Student: The target is RelE toxin, of the RelE/RelB toxin-antitoxin system from Gammaproteobacteria, with the sequence MYIFKSKWFSKWAEKECLTDHALQETIRELGEGLNDGELGGHVYKKRAAIQGQGKRGGFRTIVAFKVGDKSFFMFGFSKNQRDNIGKKELKTLKLMAKELLGYSDIQLKKAIESGELIEVINHE

The starting minibinder is MSETKKEKEEREERYTNSVLMHMALMMVKRFLKDKFVSKKRKRKLRRLIRMAKKAKTLKKKKAILEEAVDYIEELFNVVEAGEAAEAAAQ

This is the structural model for those sequences.
């Protein structure tokens, strides 16, 4: 399964020290049916799976996800930054998810080359 | 750290504007190449983005970006209708 970050999310995650390993675990849990909100349009709210910390850090992610397909981390926040997402933000994220989940392999490769999407890679 | 209610609202608004701007810029690239989106519609989308970039307050920037998101939704509908009509003509 391929996992991607939007450019915005990647910069946010780096600043918050949210690792690609945590994102991989987050997608694994989401694939098992664990989530903190099904927002419609294949958009899910999910806490980042942080190893050994439970809910320490308080990171929430908004993910475009289809089982057995591609995953896109689009948005993220902590309680320090926001309590929740607003209606217009959710509308925006659903439109973004519709576009991203419709990408062909060629469109994905171009998005990666341009830096608009970054692949989540496991680094040990 | 003691954060005022106003400071919290501004911080949240900056995050919202950042997300809306990012999505709008991605969609500009998507729709400016699309054969079903007229030159007039492409000009409006570019204008909304330019206005959002130049907005001097967070509140004004957000209002313009929300208008841009609504317009982007309309553009999705335009493209879907054009694609459906083209497919039916096969």
């Amino acid at each position: 399964m391929y996992i991607f970050k939007s450019k915005w999310f990647s910069k946010w995650a780096e600043k918050e020290c949210l690792t690609d390993h945590a994102l991989q675990e987050t997608i694994r849990e989401l694939g098992e049916g664990l989530n903190d909100g099904e927002l419609g349009g294949h958009v899910y709210k999910k806490r980042a799976a942080i190893q050994g910390q439970g809910k320490r850090g308080g990171f929430r992610t908004i993910v475009a996800f289809k089982v057995g397909d591609k995953s896109f981390f689009m948005f993220g926040f902590s309680k320090n930054q926001r309590d929740n997402i607003g209606k217009k933000e959710l509308k925006t994220l659903k439109l973004m998810a519709k576009e991203l989940l419709g990408y062909s392999d060629i469109q994905l490769k171009k998005a990666i080359e341009s830096g608009e999407l970054i692949e989540v890679i496991n680094h040990e | 750290m003691s954060e005022t209610k106003k400071e919290k609202e501004e911080r949240e608004e900056r995050y919202t504007n950042s997300v809306l701007m990012h999505m709008a810029l991605m969609m500009v690239k998507r729709f400016l190449k699309d054969k079903f989106v007229s030159k007039k519609r492409k000009r409006k989308l570019r204008r909304l983005i330019r206005m959002a970039k130049k907005a001097k307050t967070l509140k004004k920037k957000k209002a313009i970006l929300e208008e841009a998101v609504d317009y982007i939704e309309e553009l999705f509908n335009v493209v879907e209708a054009g694609e459906a009509a083209e497919a039916a003509a096969q």

Tutor: Every structure and binding effect here comes from a prediction model, not a laboratory test.

Student: The first round changes the binder's arginine 11 to asparagine. In helix 1, the arginine hydrogen-bonds to the backbone of the target's Asn80 and Gln81. Any binding penalty?

Tutor: None predicted, and no bonus either, so the starting design remains the parent sequence. Asn11 makes no lasting contact, suggesting those bonds contribute little.

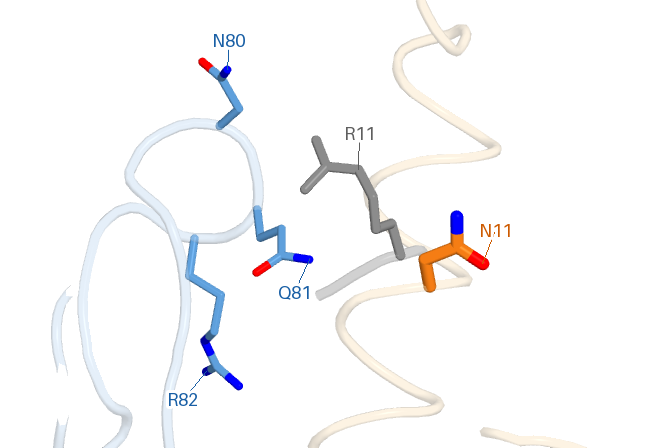
Arginine 11 to asparagine near Asn80, Gln81 and Arg82, with the old side chain gray, the new one orange and target residues blue. The close-ups each come from a single predicted structure, whose polar contacts are dashed; the description keeps to bonds found in a majority of the models.

Student: Also in helix 1, Tyr15 touches the target's Trp8 and hydrogen-bonds to its Gln81. Does tyrosine 15 to leucine weaken the hold?

Tutor: No, the predicted hold becomes firmer, and this is the new parent sequence. Leu15 meets the target's Trp8, Phe75, Gln81 and Arg82. Nonpolar contact with those aromatic rings probably outweighs the lost hydrogen bond.

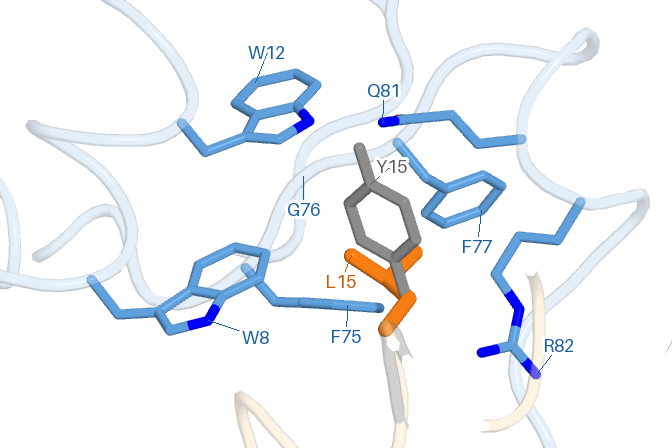
Tyrosine 15 to leucine, with the target's Trp8, Phe75, Gln81 and Arg82.

Student: In helix 3, Glu66 rests against the target's Lys88. Is glutamate 66 to histidine an improvement?

Tutor: Predicted binding is neither better nor worse, so we keep glutamate. His66 also touches Lys88, so a negative charge seems unnecessary here.

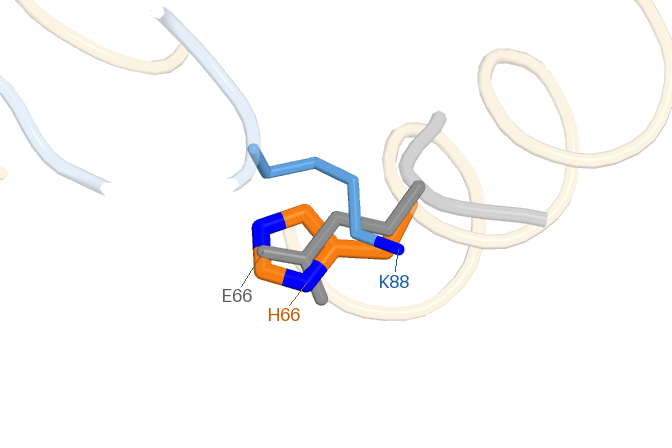
Glutamate 66 to histidine beside the target's Lys88.

Student: Val19, in helix 1, touches the target's Trp8 and Phe75. Any penalty from valine 19 to phenylalanine?

Tutor: None; it's a predicted bonus, and the parent sequence takes it. Phe19 keeps both partners and reaches the target's Thr92, Leu93 and Met96. The ring likely fills hydrophobic space that valine leaves empty.

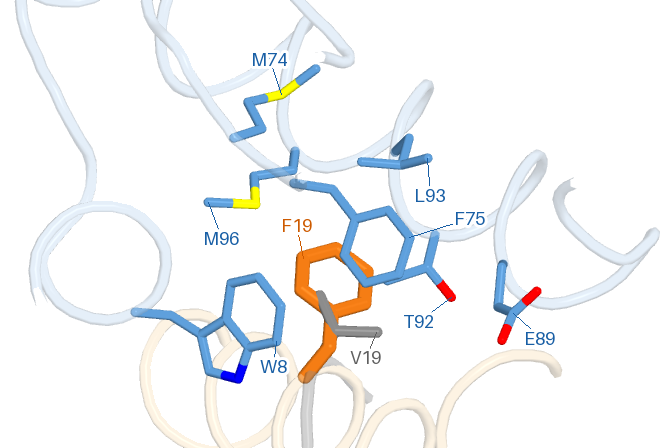
Valine 19 to phenylalanine among the target's Trp8, Phe75, Thr92, Leu93 and Met96.

Student: Both Leu15 and Phe19 now lie against the target's Trp8 and Phe75. Do leucine 15 to methionine and phenylalanine 19 to tyrosine together loosen the hold?

Tutor: No, the modelled hold is about the same, and neither is kept. Met15 adds the target's Phe77 and Gln81, while Tyr19 loses Met96. Similar side chains seem tolerated, though opposite effects could be cancelling.

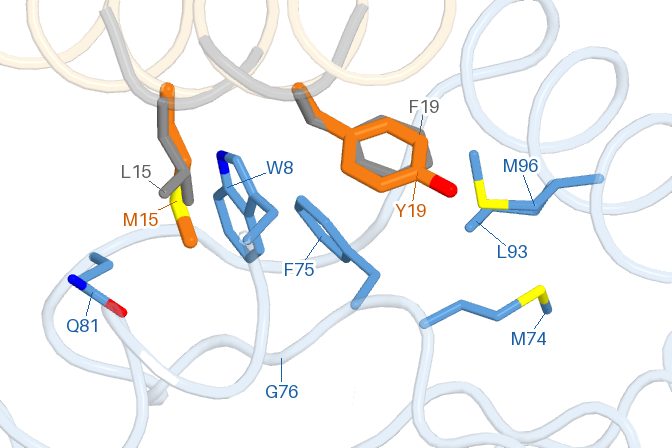
Leucine 15 to methionine and phenylalanine 19 to tyrosine, near the target's Trp8, Phe75, Gln81 and Met96.

Student: Next come phenylalanine 19 to valine, at that same patch, and valine 69 to histidine, where helix 3 touches the target's Lys91. Is that an improvement?

Tutor: No, a large predicted regression, so both are dropped. Val19 loses the target's Thr92, Leu93 and Met96. His69 hydrogen-bonds to Thr92, while the binder's Leu20 loses that residue and its Asp70 loses a salt bridge to Lys91. Undoing the earlier gain probably hurts, and histidine may add crowding.

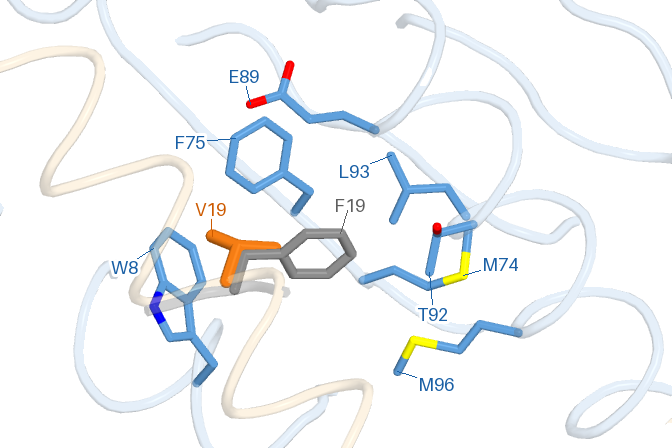
Phenylalanine 19 to valine, with the target's Trp8, Phe75, Thr92, Leu93 and Met96.

Student: Glu12, in helix 1, touches the target's Arg82. Any penalty from glutamate 12 to lysine?

Tutor: Neither penalty nor bonus is predicted, so the parent sequence stands. Lys12 still touches Arg82 despite the reversed charge, suggesting charge matters little here.

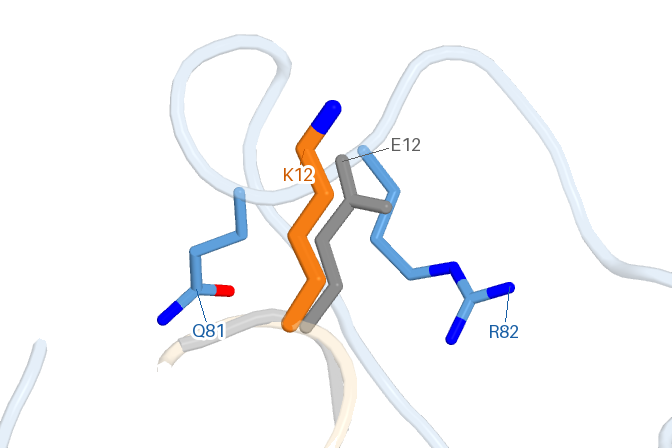
Glutamate 12 to lysine near the target's Gln81 and Arg82.

Student: Along helix 1, His22 touches the target's Trp8, and Lys29 forms a salt bridge with its Glu116. Do histidine 22 to isoleucine and lysine 29 to isoleucine reduce the hold?

Tutor: Yes, the predicted hold is greatly reduced, and we discard the pair. The binder sits differently, with neither isoleucine in steady contact. Losing both attachments may unseat the helix, but this round cannot divide the blame.

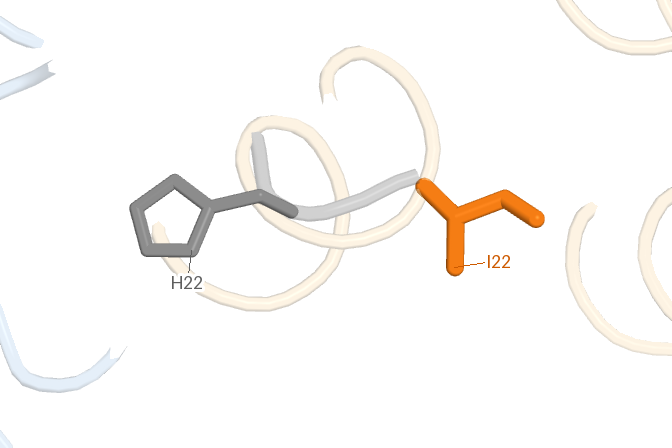
Histidine 22 to isoleucine, with the old binder overlaid on the new pose and no target residue near enough to draw.

Student: Leu15 touches the target's Trp8 and Phe75, and Phe76 in the binder's helix 3 touches the target's Leu95. Do leucine 15 to alanine and phenylalanine 76 to alanine improve binding?

Tutor: No, the prediction is a regression, so neither stays. Ala15 only grazes Trp8, and Ala76 hardly reaches Leu95, which the binder's Met23 and Glu73 also lose. Reduced hydrophobic contact is the likely cause, at either site or both.

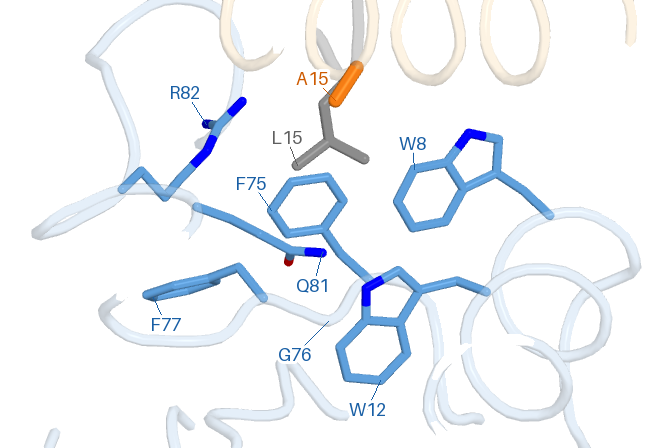
Leucine 15 to alanine, with the target's Trp8, Phe75 and neighbors.

Student: Lys29 pairs with the target's Glu116, and Val69 touches its Lys91. Any penalty from lysine 29 to methionine with valine 69 to phenylalanine?

Tutor: Yes, a large predicted penalty, and the parent sequence stays. Met29 has no stable partner, Phe69 lies against the target's Thr92, and the binder's Phe19 loses the target's Met96. A ring at 69 may disturb nearby packing, though the change at 29 could contribute.

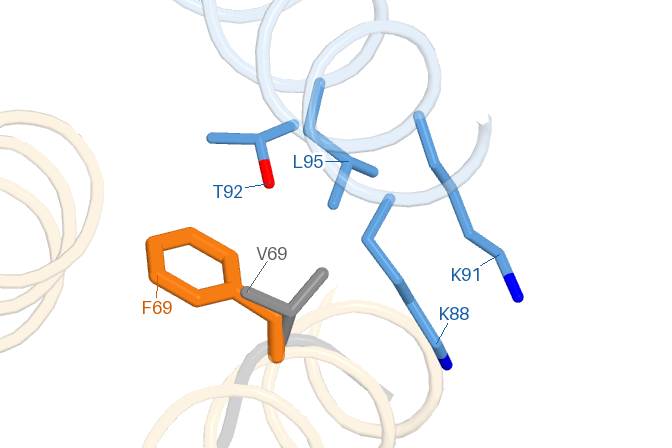
Valine 69 to phenylalanine near the target's Lys88, Lys91, Thr92 and Leu95.

Student: Glu80, in helix 3, forms a salt bridge with the target's Lys98. Does glutamate 80 to histidine weaken the hold?

Tutor: No, the computed hold is essentially unaffected, and glutamate stays. His80 touches Lys98 without the bridge, which therefore seems dispensable.

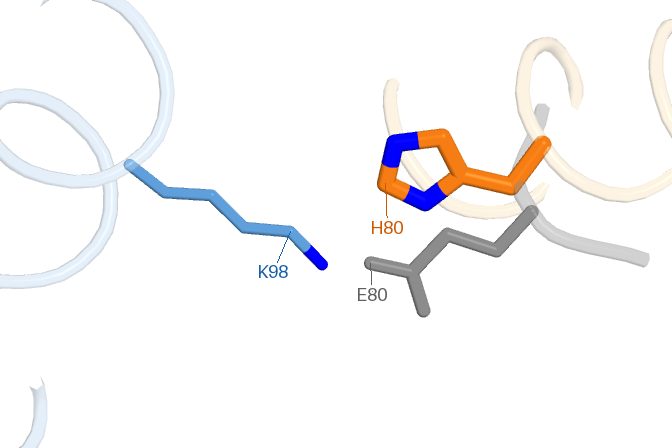
Glutamate 80 to histidine beside the target's Lys98.

Student: Back at Glu12, against the target's Arg82, is glutamate 12 to methionine an improvement?

Tutor: Predicted binding is no better or worse, so it isn't kept. Met12 adds the target's Phe77 and Gln81, while the binder's Lys29 loses its bridge to Glu116. Extra contact on this loop apparently gives no net gain.

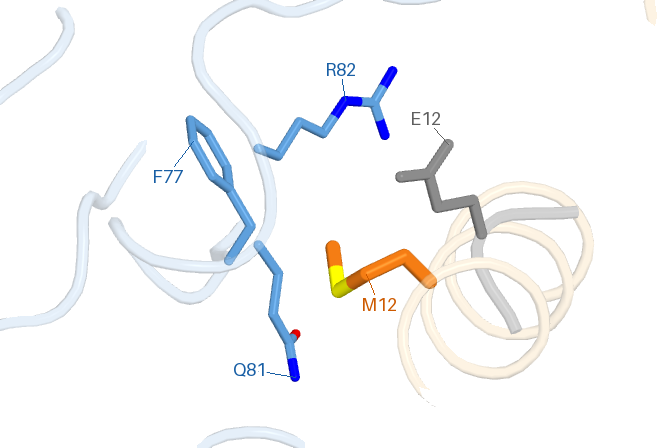
Glutamate 12 to methionine near the target's Phe77, Gln81 and Arg82.

Student: Leu20, in helix 1, touches the target's Thr92, and Val69 its Lys91. Any penalty from leucine 20 to serine with valine 69 to tyrosine?

Tutor: Yes, a large one is predicted, and both are dropped. Ser20 loses contact, while Tyr69 meets Thr92. Every ring tried at 69 moves onto Thr92 in a much poorer design, suggesting limited room, although each comes with another change.

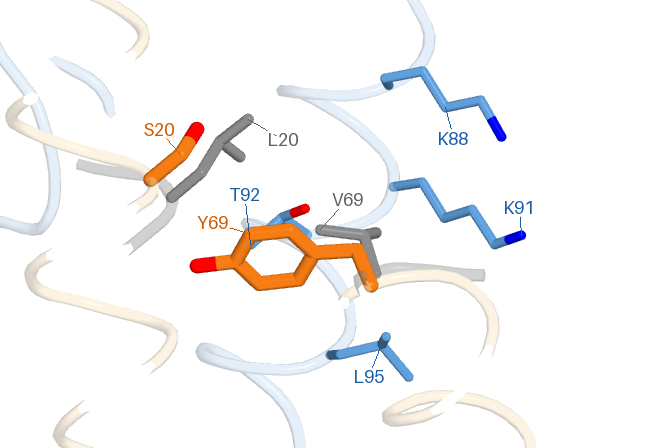
Leucine 20 to serine and valine 69 to tyrosine, near the target's Lys88, Lys91, Thr92 and Leu95.

Student: His22 lies against the target's Trp8. Does histidine 22 to isoleucine alone reduce the hold?

Tutor: Yes, the predicted hold is reduced, though less than when Lys29 changes too, and histidine stays. Ile22 still touches Trp8, so the contacts don't explain the loss. A flat ring may suit tryptophan better than a branched chain does.

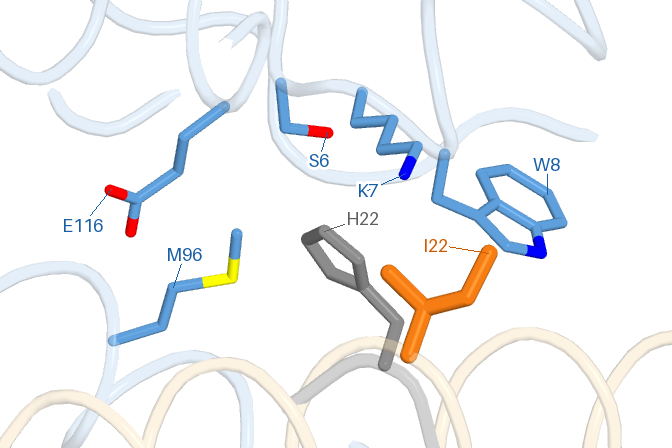
Histidine 22 to isoleucine near the target's Ser6, Lys7 and Trp8.

Student: With Glu12 against the target's Arg82 and His22 against its Trp8, do glutamate 12 to serine and histidine 22 to phenylalanine improve binding?

Tutor: Yes, a predicted improvement, and both enter the parent sequence. Ser12 hydrogen-bonds to Arg82, Phe22 covers the target's Ser6, Lys7 and Trp8, and the binder's Met26 reaches the target's Leu100. A broader ring at 22 plausibly helps, but neither change is tested alone.

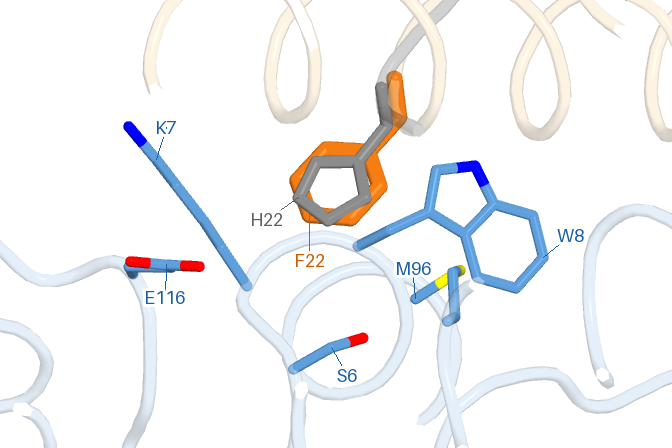
Histidine 22 to phenylalanine near the target's Ser6, Lys7 and Trp8.

Student: Met23, in helix 1, touches the target's Thr92, Leu95 and Met96. Any penalty from methionine 23 to phenylalanine?

Tutor: None; it's a predicted bonus, and we keep it. Phe23 has the same partners, so contacts alone don't explain the gain. A rigid ring may fit this helix surface more snugly than flexible methionine.

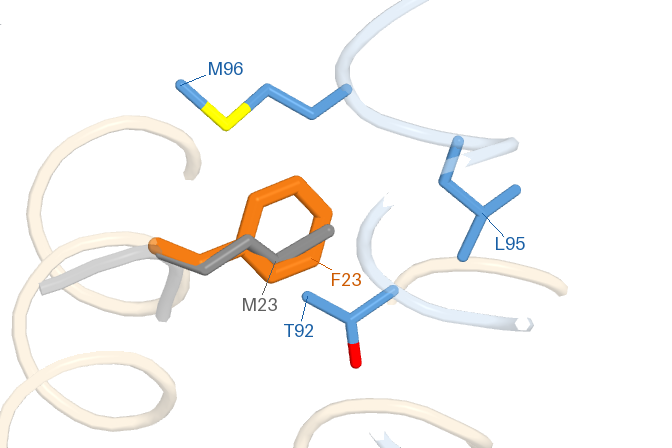
Methionine 23 to phenylalanine against the target's Thr92, Leu95 and Met96.

Student: Which design is best overall?

Tutor: That last one, carrying Ser12, Leu15, Phe19, Phe22 and Phe23. It has a confidently modelled interface and is predicted to bind far better than the start. Its sequence is MSETKKEKEERSERLTNSFLMFFALMMVKRFLKDKFVSKKRKRKLRRLIRMAKKAKTLKKKKAILEEAVDYIEELFNVVEAGEAAEAAAQ

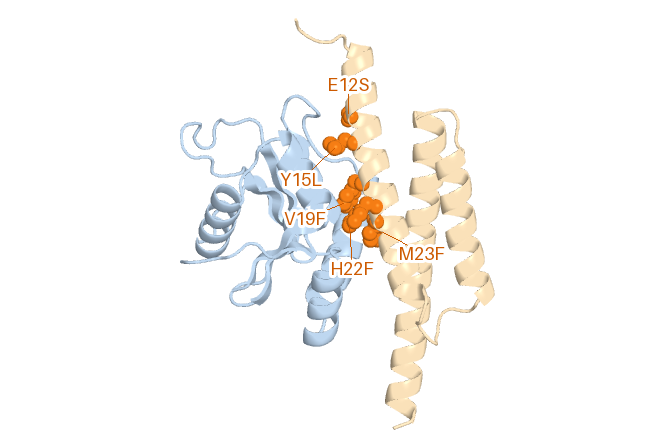
The final complex, with the target pale blue, the binder pale orange and side chains that differ from the start as orange spheres.

Student: What does this target want from a binder?

Tutor: The predictions favor a hydrophobic face on binder helix 1: leucine at 15 against the target's Trp8 and Phe75, phenylalanine at 19 spanning from those rings to Met96, and phenylalanine at 23 against Thr92, Leu95 and Met96. Position 22 appears to want an aromatic ring beside Trp8.

Less certainly, since the evidence comes from paired changes, they favor keeping the binder's Leu20, Lys29, Phe76 and compact Val69, although Lys29's salt bridge is absent from the final model. Charged side chains at binder positions 11, 12, 66 and 80 look replaceable. The predictions argue against isoleucine at 22, shrinking the central hydrophobic side chains and, probably, any ring at 69.